The target was a DUF4926 domain-containing protein from Candidatus Pacearchaeota.

Target sequence: MNTKYKRHQKVKLLQAPDPEDVEYHTENLANEEAAQTTPIEAGMLGEINVILQNGTYHVKILDDKGQELAYAPFDEDSLEAAD

Starting nanobody, numbered sequentially along the chain: QVQLQESGGGLVQAGGSLRLSCAASGTILRRFLYGWYRQAPGKERELVAGIIGGRYTFYADSVKSRFTISRDNAKNTVYLQMNSLKPEDTAVYYCAARALFDPDVMYWGQGTQVTVSS

Computed backbone of the complex, before any changes:
């Protein structure tokens, strides 16, 4: 399958995901509750985690310090290349 | 570690239905992307359907609208409902689990045969 984005590629979110589809990164136990309340919004940065099917992607979303915040699915049109 | 066991395969006439089940056991089962793949003789293994969490689903174009993936979190079981089956759906069907936070880690079931007669 020839896809627009590749695994590990840096992207910017153009749209917020459905909050019910967001999985917050729980390995950061010191900030677990704060991470679960941080909204995921357009303009945030991420990187491609898994290439799904039919032009959709599972994205690792980064906080403002570049650390793993959450994961969510996005269609291709909800992302743009960041670099 | 995750172990996956498929069931529900068999022989069915074209136009018929089957429901595959994938029982998952192990630790931290909620942190996986579950999927069904299939492999026909002489062909590469291909994605059929996947589910993230309890509700985000995606499908190969060849099965869209005919197949439905779902998950029962209480039973740690993923299902594939296959309707309007065609002979080209004949394959070994595999359940797979991909670790959400380490996606290079992927577990496979042993597979279950589905044969659709014309």

All structures and outcomes here come from computed predictions, and no affinity was measured.

Round 1 made F58Y and Y59F in CDR2, and the variant ranked about level with the starting design. The binder's Phe58 had rested against target Leu52 and Gln53, whereas tyrosine kept only Leu52. At position 59, tyrosine had grazed target Gln53, and phenylalanine grazed both Gln53 and Asn54. Elsewhere, binder Arg30 gained a salt bridge to target Glu32, Leu33 met target His58, and Ile52 reached target Pro73. These additions brought no net benefit, so the starting design remained the current lead.

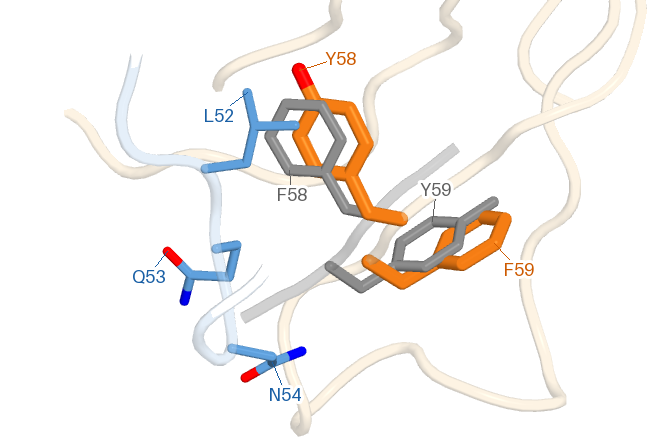
F58Y and Y59F beside target Leu52, Gln53 and Asn54, with old side chains in gray, new ones in orange and target residues in blue. These views use one predicted model apiece and draw its polar contacts as dashes; only those that persist from model to model count as bonds in the text.

Round 2 combined R31Y in CDR1 with P103N in CDR3, giving a poorer predicted binder. The binder's Arg31 had only skimmed target Thr26 and Glu27, while Pro103 lay against target Val50. The variant could not be placed reliably, so its contacts were unknown. Replacing proline may have loosened CDR3 and weakened a hydrophobic contact, but the loss of positive charge near an acidic loop could also have mattered.

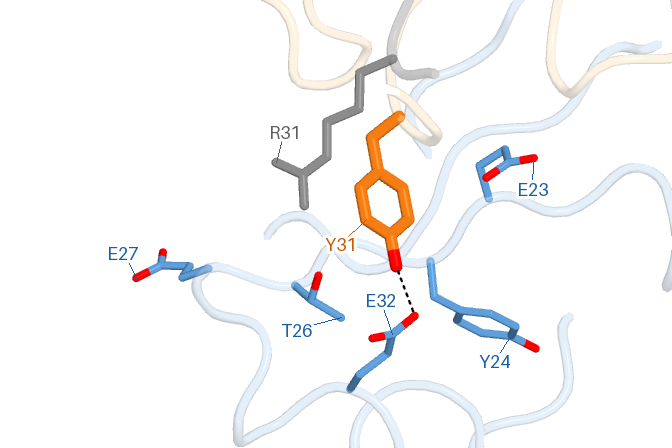
R31Y near target Glu23, Tyr24, Thr26, Glu27 and Glu32.

In round 3, F101D together with P103N also ranked lower. The binder's Phe101 in CDR3 had leaned on target His25 and Tyr71, and again no dependable complex emerged. Aspartate would have put a small, charged group where a ring had met other rings, close to several target glutamates. That seemed a poor match, although P103N, shared with the previous round, might have accounted for both results.

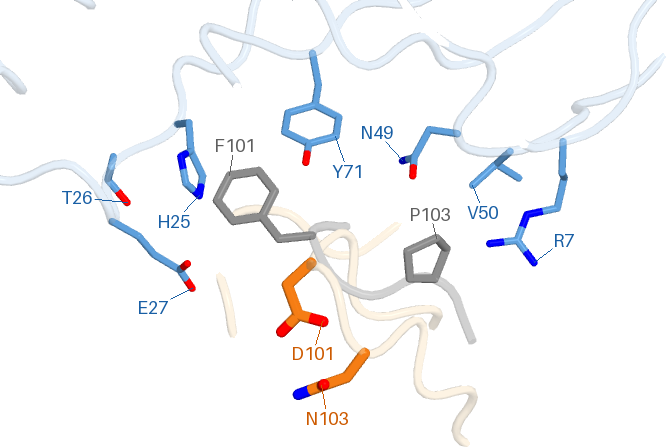
F101D and P103N laid onto the earlier design's pose, near target His25, Val50 and Tyr71.

Round 4 introduced R30N in CDR1 and L100I in CDR3, and the result was a better predicted binder. Neither arginine nor asparagine at binder position 30 held a consistent contact in this comparison. The binder's Leu100 had sat against target Glu23 and His58, with a backbone hydrogen bond to Asn49. Isoleucine preserved that bond and the His58 contact, but traded Glu23 for Tyr71. Branching closer to the backbone may have fitted it better against these rings, though the two edits were not tested separately. Both were carried forward in the current lead.

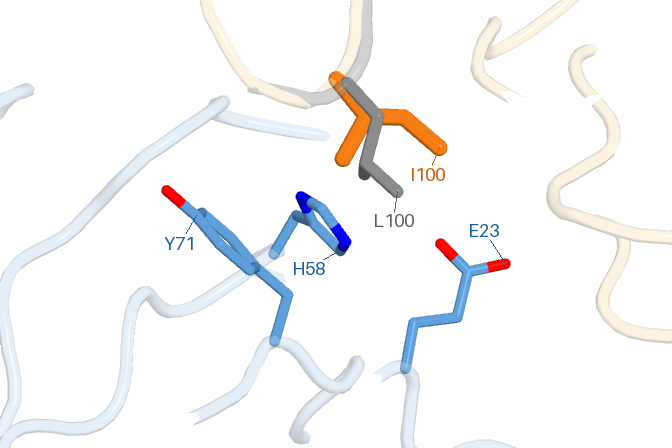
L100I among target Glu23, His58 and Tyr71.

With R55Y, F101W and D104N, round 5 ranked below the current lead. The binder's Arg55 in CDR2 had formed salt bridges with target Asp18, Glu20 and Asp21, while tyrosine merely lay against Glu20. In CDR3, the bulkier Trp101 only brushed target Tyr71, where phenylalanine had sat firmly. Neutral Asn104 likewise kept just a faint contact with target Arg7 in place of the aspartate's salt bridge. Every edit thinned its local contacts, so none could be singled out.

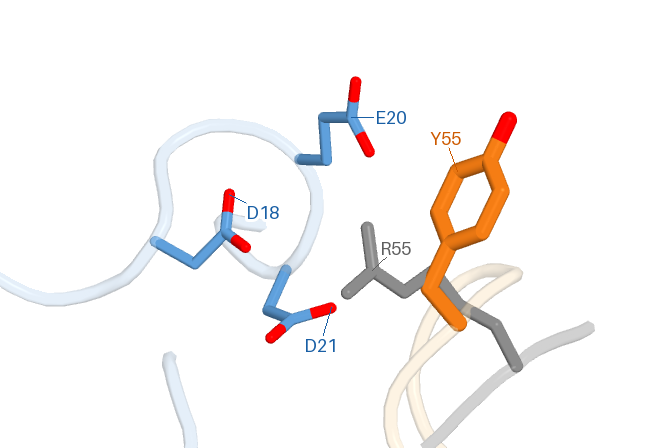
R55Y beside target Asp18, Glu20 and Asp21.

Round 6, L33R with F58S, produced a far poorer predicted binder. The binder's Leu33 in CDR1 had been in light contact with target Val50 and Leu52, and Phe58 had covered Leu52 and Gln53. The variant had no trustworthy placement. Plausibly, serine was too small to cover that hydrophobic stretch of strand, and arginine brought a charge that the patch could not satisfy.

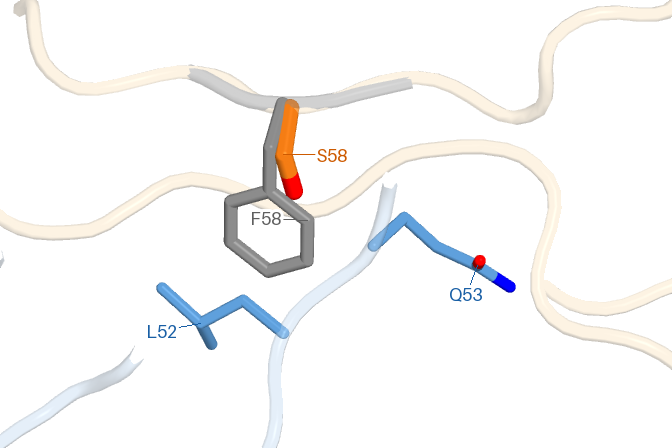
F58S laid onto the earlier design's pose, beside target Leu52 and Gln53.

L33W, F58N and I100Q followed in round 7, and the design ranked far lower. Its position on the target was too uncertain to read contacts from. Tryptophan might have crowded the space by target Val50 and Leu52, while asparagine removed the ring over Leu52 and glutamine put a polar group where the binder's Ile100 had met target His58 and Tyr71. Together with round 6, this suggested that the target's strands suited well-fitted nonpolar partners.

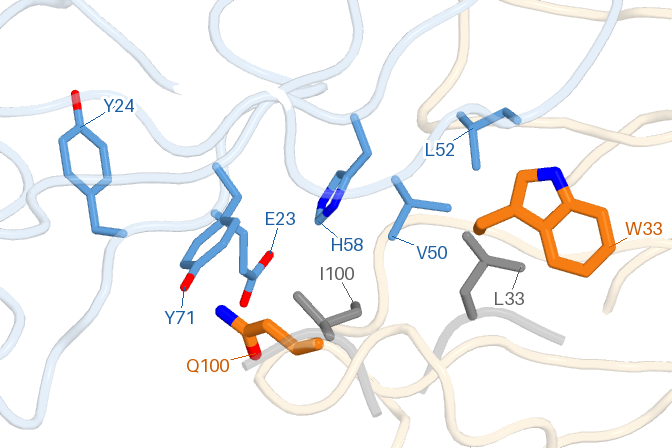
I100Q and L33W near target Val50, Leu52, His58 and Tyr71.

Round 8 made F58Y alone, which ranked higher and became the current lead. As in round 1, the binder's Tyr58 stayed against target Leu52 and let go of Gln53. The gains lay with its CDR2 neighbours: Ile52 reached target Pro73, Tyr56 formed a hydrogen bond to Asp75, and Tyr59 made a backbone hydrogen bond to Gln53. Binder Arg55 lost its salt bridge to target Asp21. The added hydroxyl therefore seemed to act indirectly, by reseating the loop. The tie in round 1 might have reflected either the accompanying Y59F or the different background.

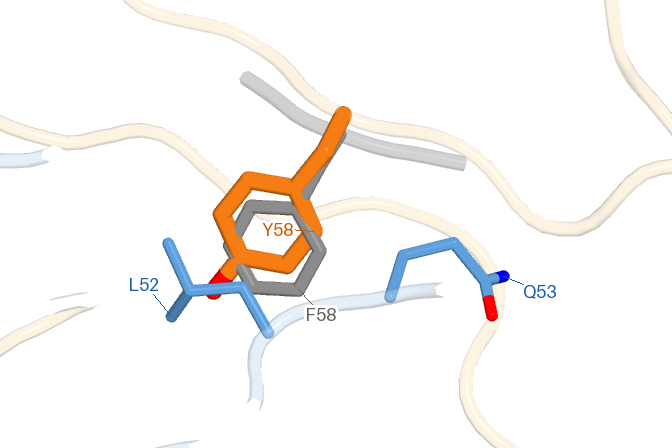
F58Y next to target Leu52 and Gln53.

Round 9 paired Y56L with D104N and yielded a much poorer predicted binder. The binder's Tyr56 had rested on target Pro73 while hydrogen bonding to Asp75, and Asp104 had paired with target Arg7. No convincing complex was obtained. Leucine offered neither a ring nor a hydroxyl, and asparagine lacked the charge, so the edits probably weakened separate anchors in CDR2 and CDR3 at once.

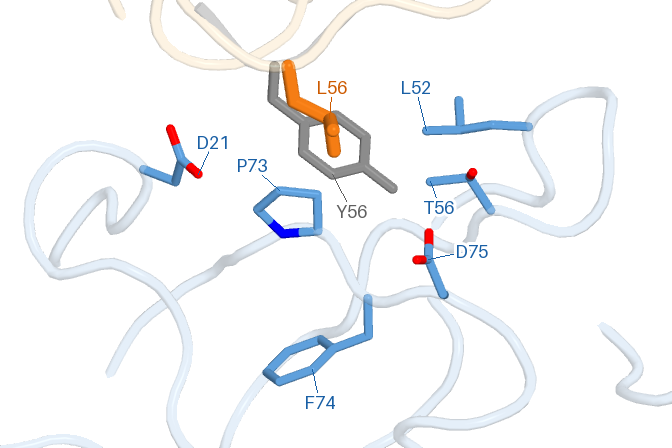
Y56L near target Thr56, Pro73 and Asp75.

In round 10, Y56F and Y58F ranked lower than the current lead. The binder's Phe56 still met target Pro73 and also touched Thr56, but could not hydrogen bond to Asp75. Phe58 regained Gln53 alongside Leu52, while binder Tyr59 lost its backbone bond to target Gln53. Both rings remained engaged, which pointed to the hydroxyls as useful. Since Y58F reversed the round 8 edit, the cost of Y56F itself was unclear.

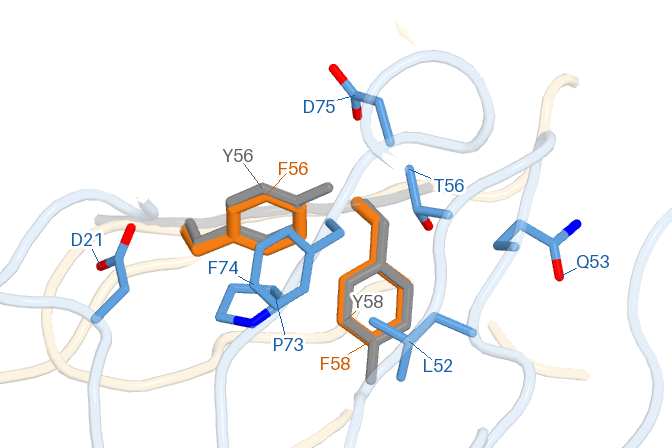
Y56F and Y58F among target Leu52, Gln53, Thr56, Pro73 and Asp75.

R55T, the sole edit of round 11, left the ranking essentially unchanged. The binder's Arg55 had been salt-bridged to target Asp18 and Glu20. Threonine instead nestled against Glu20 and hydrogen bonded to Asp21 through both backbone and side chain. Close, neutral hydrogen bonds apparently made up for the lost ion pairs, so this acidic patch did not seem to require a positive partner. The current lead kept its arginine.

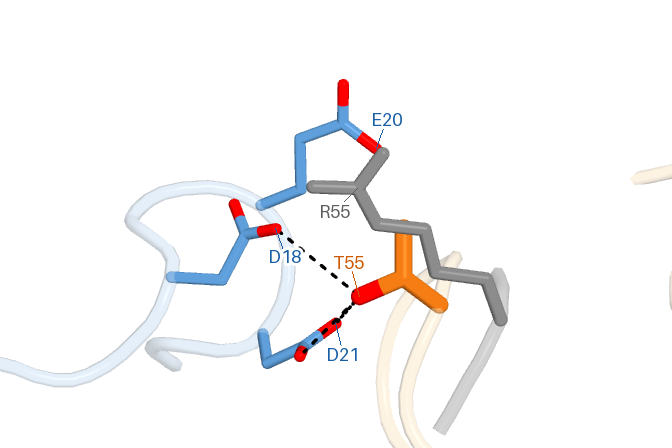
R55T beside target Asp18, Glu20 and Asp21.

Round 12 made R31K, and the variant was neither a better nor a poorer predicted binder. In the current lead, the binder's Arg31 lay against target Leu29. Lysine instead formed a salt bridge with target Glu23 and a hydrogen bond to the backbone of Tyr24. Such bonds on a loop may gain little over contact with water, which would fit the flat result. The edit was not kept.

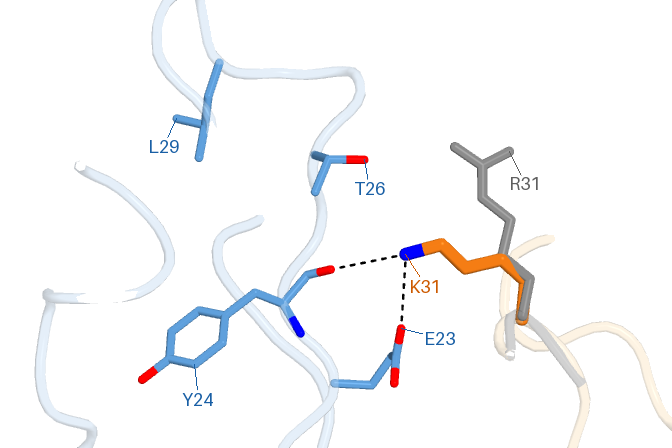
R31K near target Glu23, Tyr24, Thr26 and Leu29.

Round 13 brought together N30R, R55T and F101Y, making a better predicted binder. The binder's Asn30 had by then acquired a hydrogen bond to target Glu23, and the restored arginine both lay along that glutamate and formed a salt bridge with it. Thr55 exchanged the arginine's salt bridges for the same Glu20 and Asp21 contacts as in round 11, and binder Gly54 added a backbone bond to Asp21. Tyr101 kept the phenylalanine's contacts with target His25 and Tyr71 and extended to Glu27. Because R55T alone had made no difference, the gain probably came from the other edits or from the combination. All three entered the current lead.

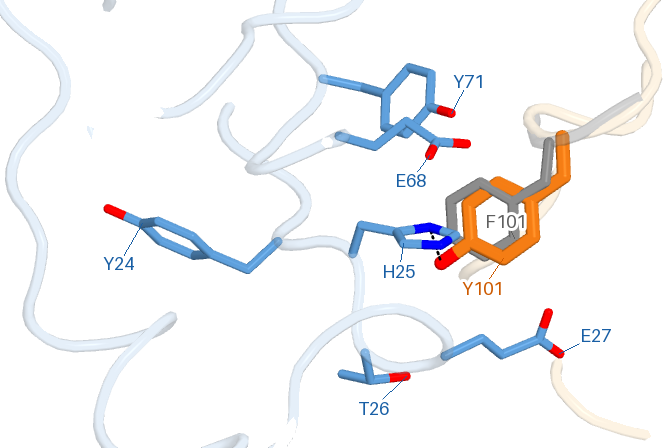
F101Y near target His25, Glu27 and Tyr71.

After I52R, G53R and Y59H in round 14, the design ranked much lower. The binder's Ile52 had fitted among target Leu52, His58 and Pro73, Gly53 had skirted Glu20 and Asp21, and Tyr59 had its backbone bond to Gln53. The modelling did not settle on a credible complex. Despite the acids nearby, arginine probably suited neither the largely nonpolar site at 52 nor the tight space at 53. The contribution of Y59H could not be separated.

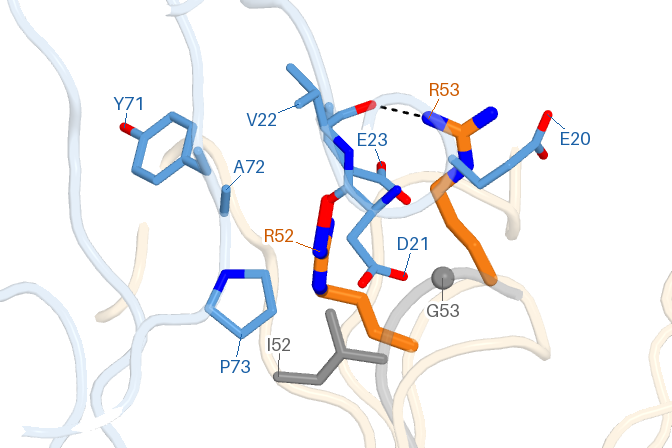
I52R and G53R near target Glu20, Asp21, Glu23, Tyr71 and Pro73.

Round 15 made only Y56K, and a poorer predicted binder resulted. The binder's Tyr56 had contacted target Thr56 and Pro73 and hydrogen bonded to Asp75. Lysine retained Pro73 and formed a salt bridge with Asp75, but lost Thr56, while binder Tyr59 gained a backbone bond to target Asn54. A flexible charged chain seemed an inadequate substitute for a flat ring tipped with a hydroxyl. Read with the leucine and phenylalanine variants, this suggested that the site favored both features together.

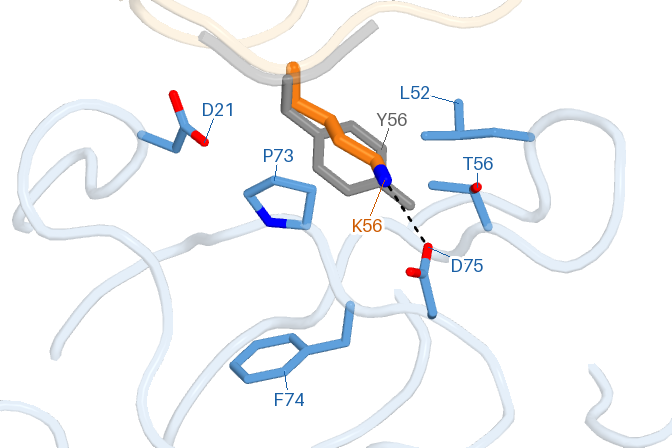
Y56K near target Thr56, Pro73 and Asp75.

The CDR3 edits R98L and Y101G in round 16 ranked far below the current lead. Leucine at binder position 98 met target Val50 just as arginine had, but Gly101 kept none of the tyrosine's contacts with target His25, Glu27 and Tyr71. Elsewhere, binder Arg30 gained a hydrogen bond to His25, Arg31 a salt bridge to Glu68, and Gly53 a backbone bond to Glu23. Meanwhile, Arg30 no longer lay along target Glu23, Gly54 lost its bond to Asp21, and Thr55 slipped off Glu20. The missing ring was the likelier cause, though R98L was never tested alone.

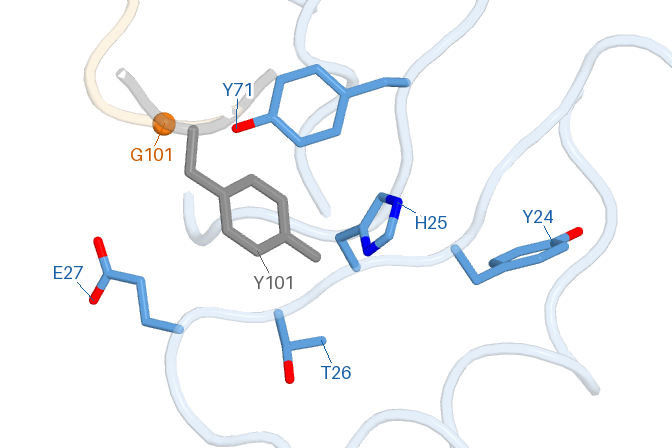
Y101G near target His25, Glu27 and Tyr71.

Round 17 made L33I, which ranked on a par with the current lead. Both leucine and isoleucine at this binder position sat against target His58, although binder Gly54 lost its backbone bond to target Asp21. The site appeared to accept either aliphatic shape, and leucine was retained.

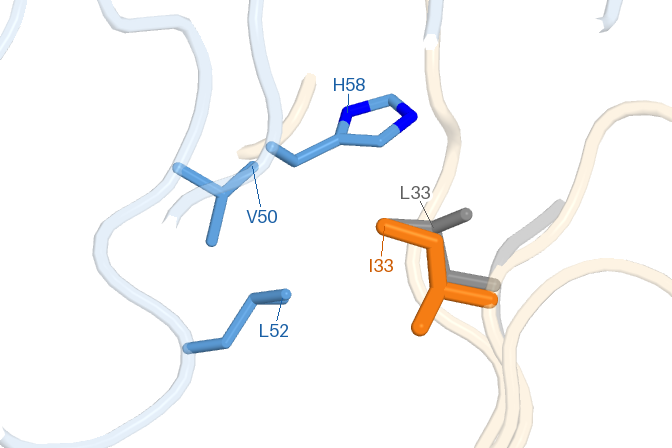
L33I beside target Val50, Leu52 and His58.

The best design overall was the one from round 13, a far better predicted binder than the start, with a confidently modelled interface. It carried R55T, F58Y, L100I and F101Y, position 30 having returned to arginine.

Final nanobody: QVQLQESGGGLVQAGGSLRLSCAASGTILRRFLYGWYRQAPGKERELVAGIIGGTYTYYADSVKSRFTISRDNAKNTVYLQMNSLKPEDTAVYYCAARAIYDPDVMYWGQGTQVTVSS

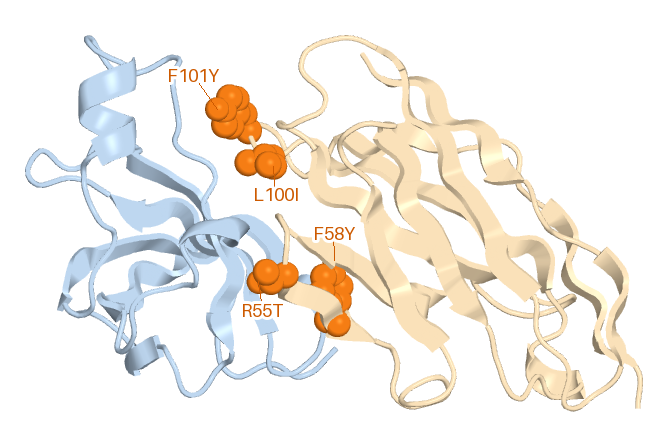
The whole final complex, with the target in pale blue, the binder in pale orange and the side chains that differ from the start as orange spheres.

The predictions favored a binder that covered the target's strands with fitted hydrophobic and aromatic side chains. In CDR2, that meant Ile52 among target Leu52, His58 and Pro73, Tyr56 over Pro73 with its hydroxyl at Asp75, and Tyr58 against Leu52. The two tyrosines had the clearest support, each from a single edit. In CDR3, the preferred set was Ile100 against target His58 and Tyr71, tyrosine or phenylalanine at 101 by His25 and Tyr71, and Pro103 on Val50. Position 33 in CDR1 accepted leucine or isoleucine.

Around that core, the best design paired binder Arg30 with target Glu23 and Asp104 with Arg7, though neither pair was tested alone. Binder position 55 tolerated threonine or arginine, and position 31 lysine or arginine. The predictions argued against stripping the rings from 56, 58 or 101 and, on the evidence of combined edits, against putting bulky or charged residues at 33, 52 or 53, making 100 polar, or placing asparagine at 103 or 104. New salt bridges did not make up for lost aromatic packing in these models.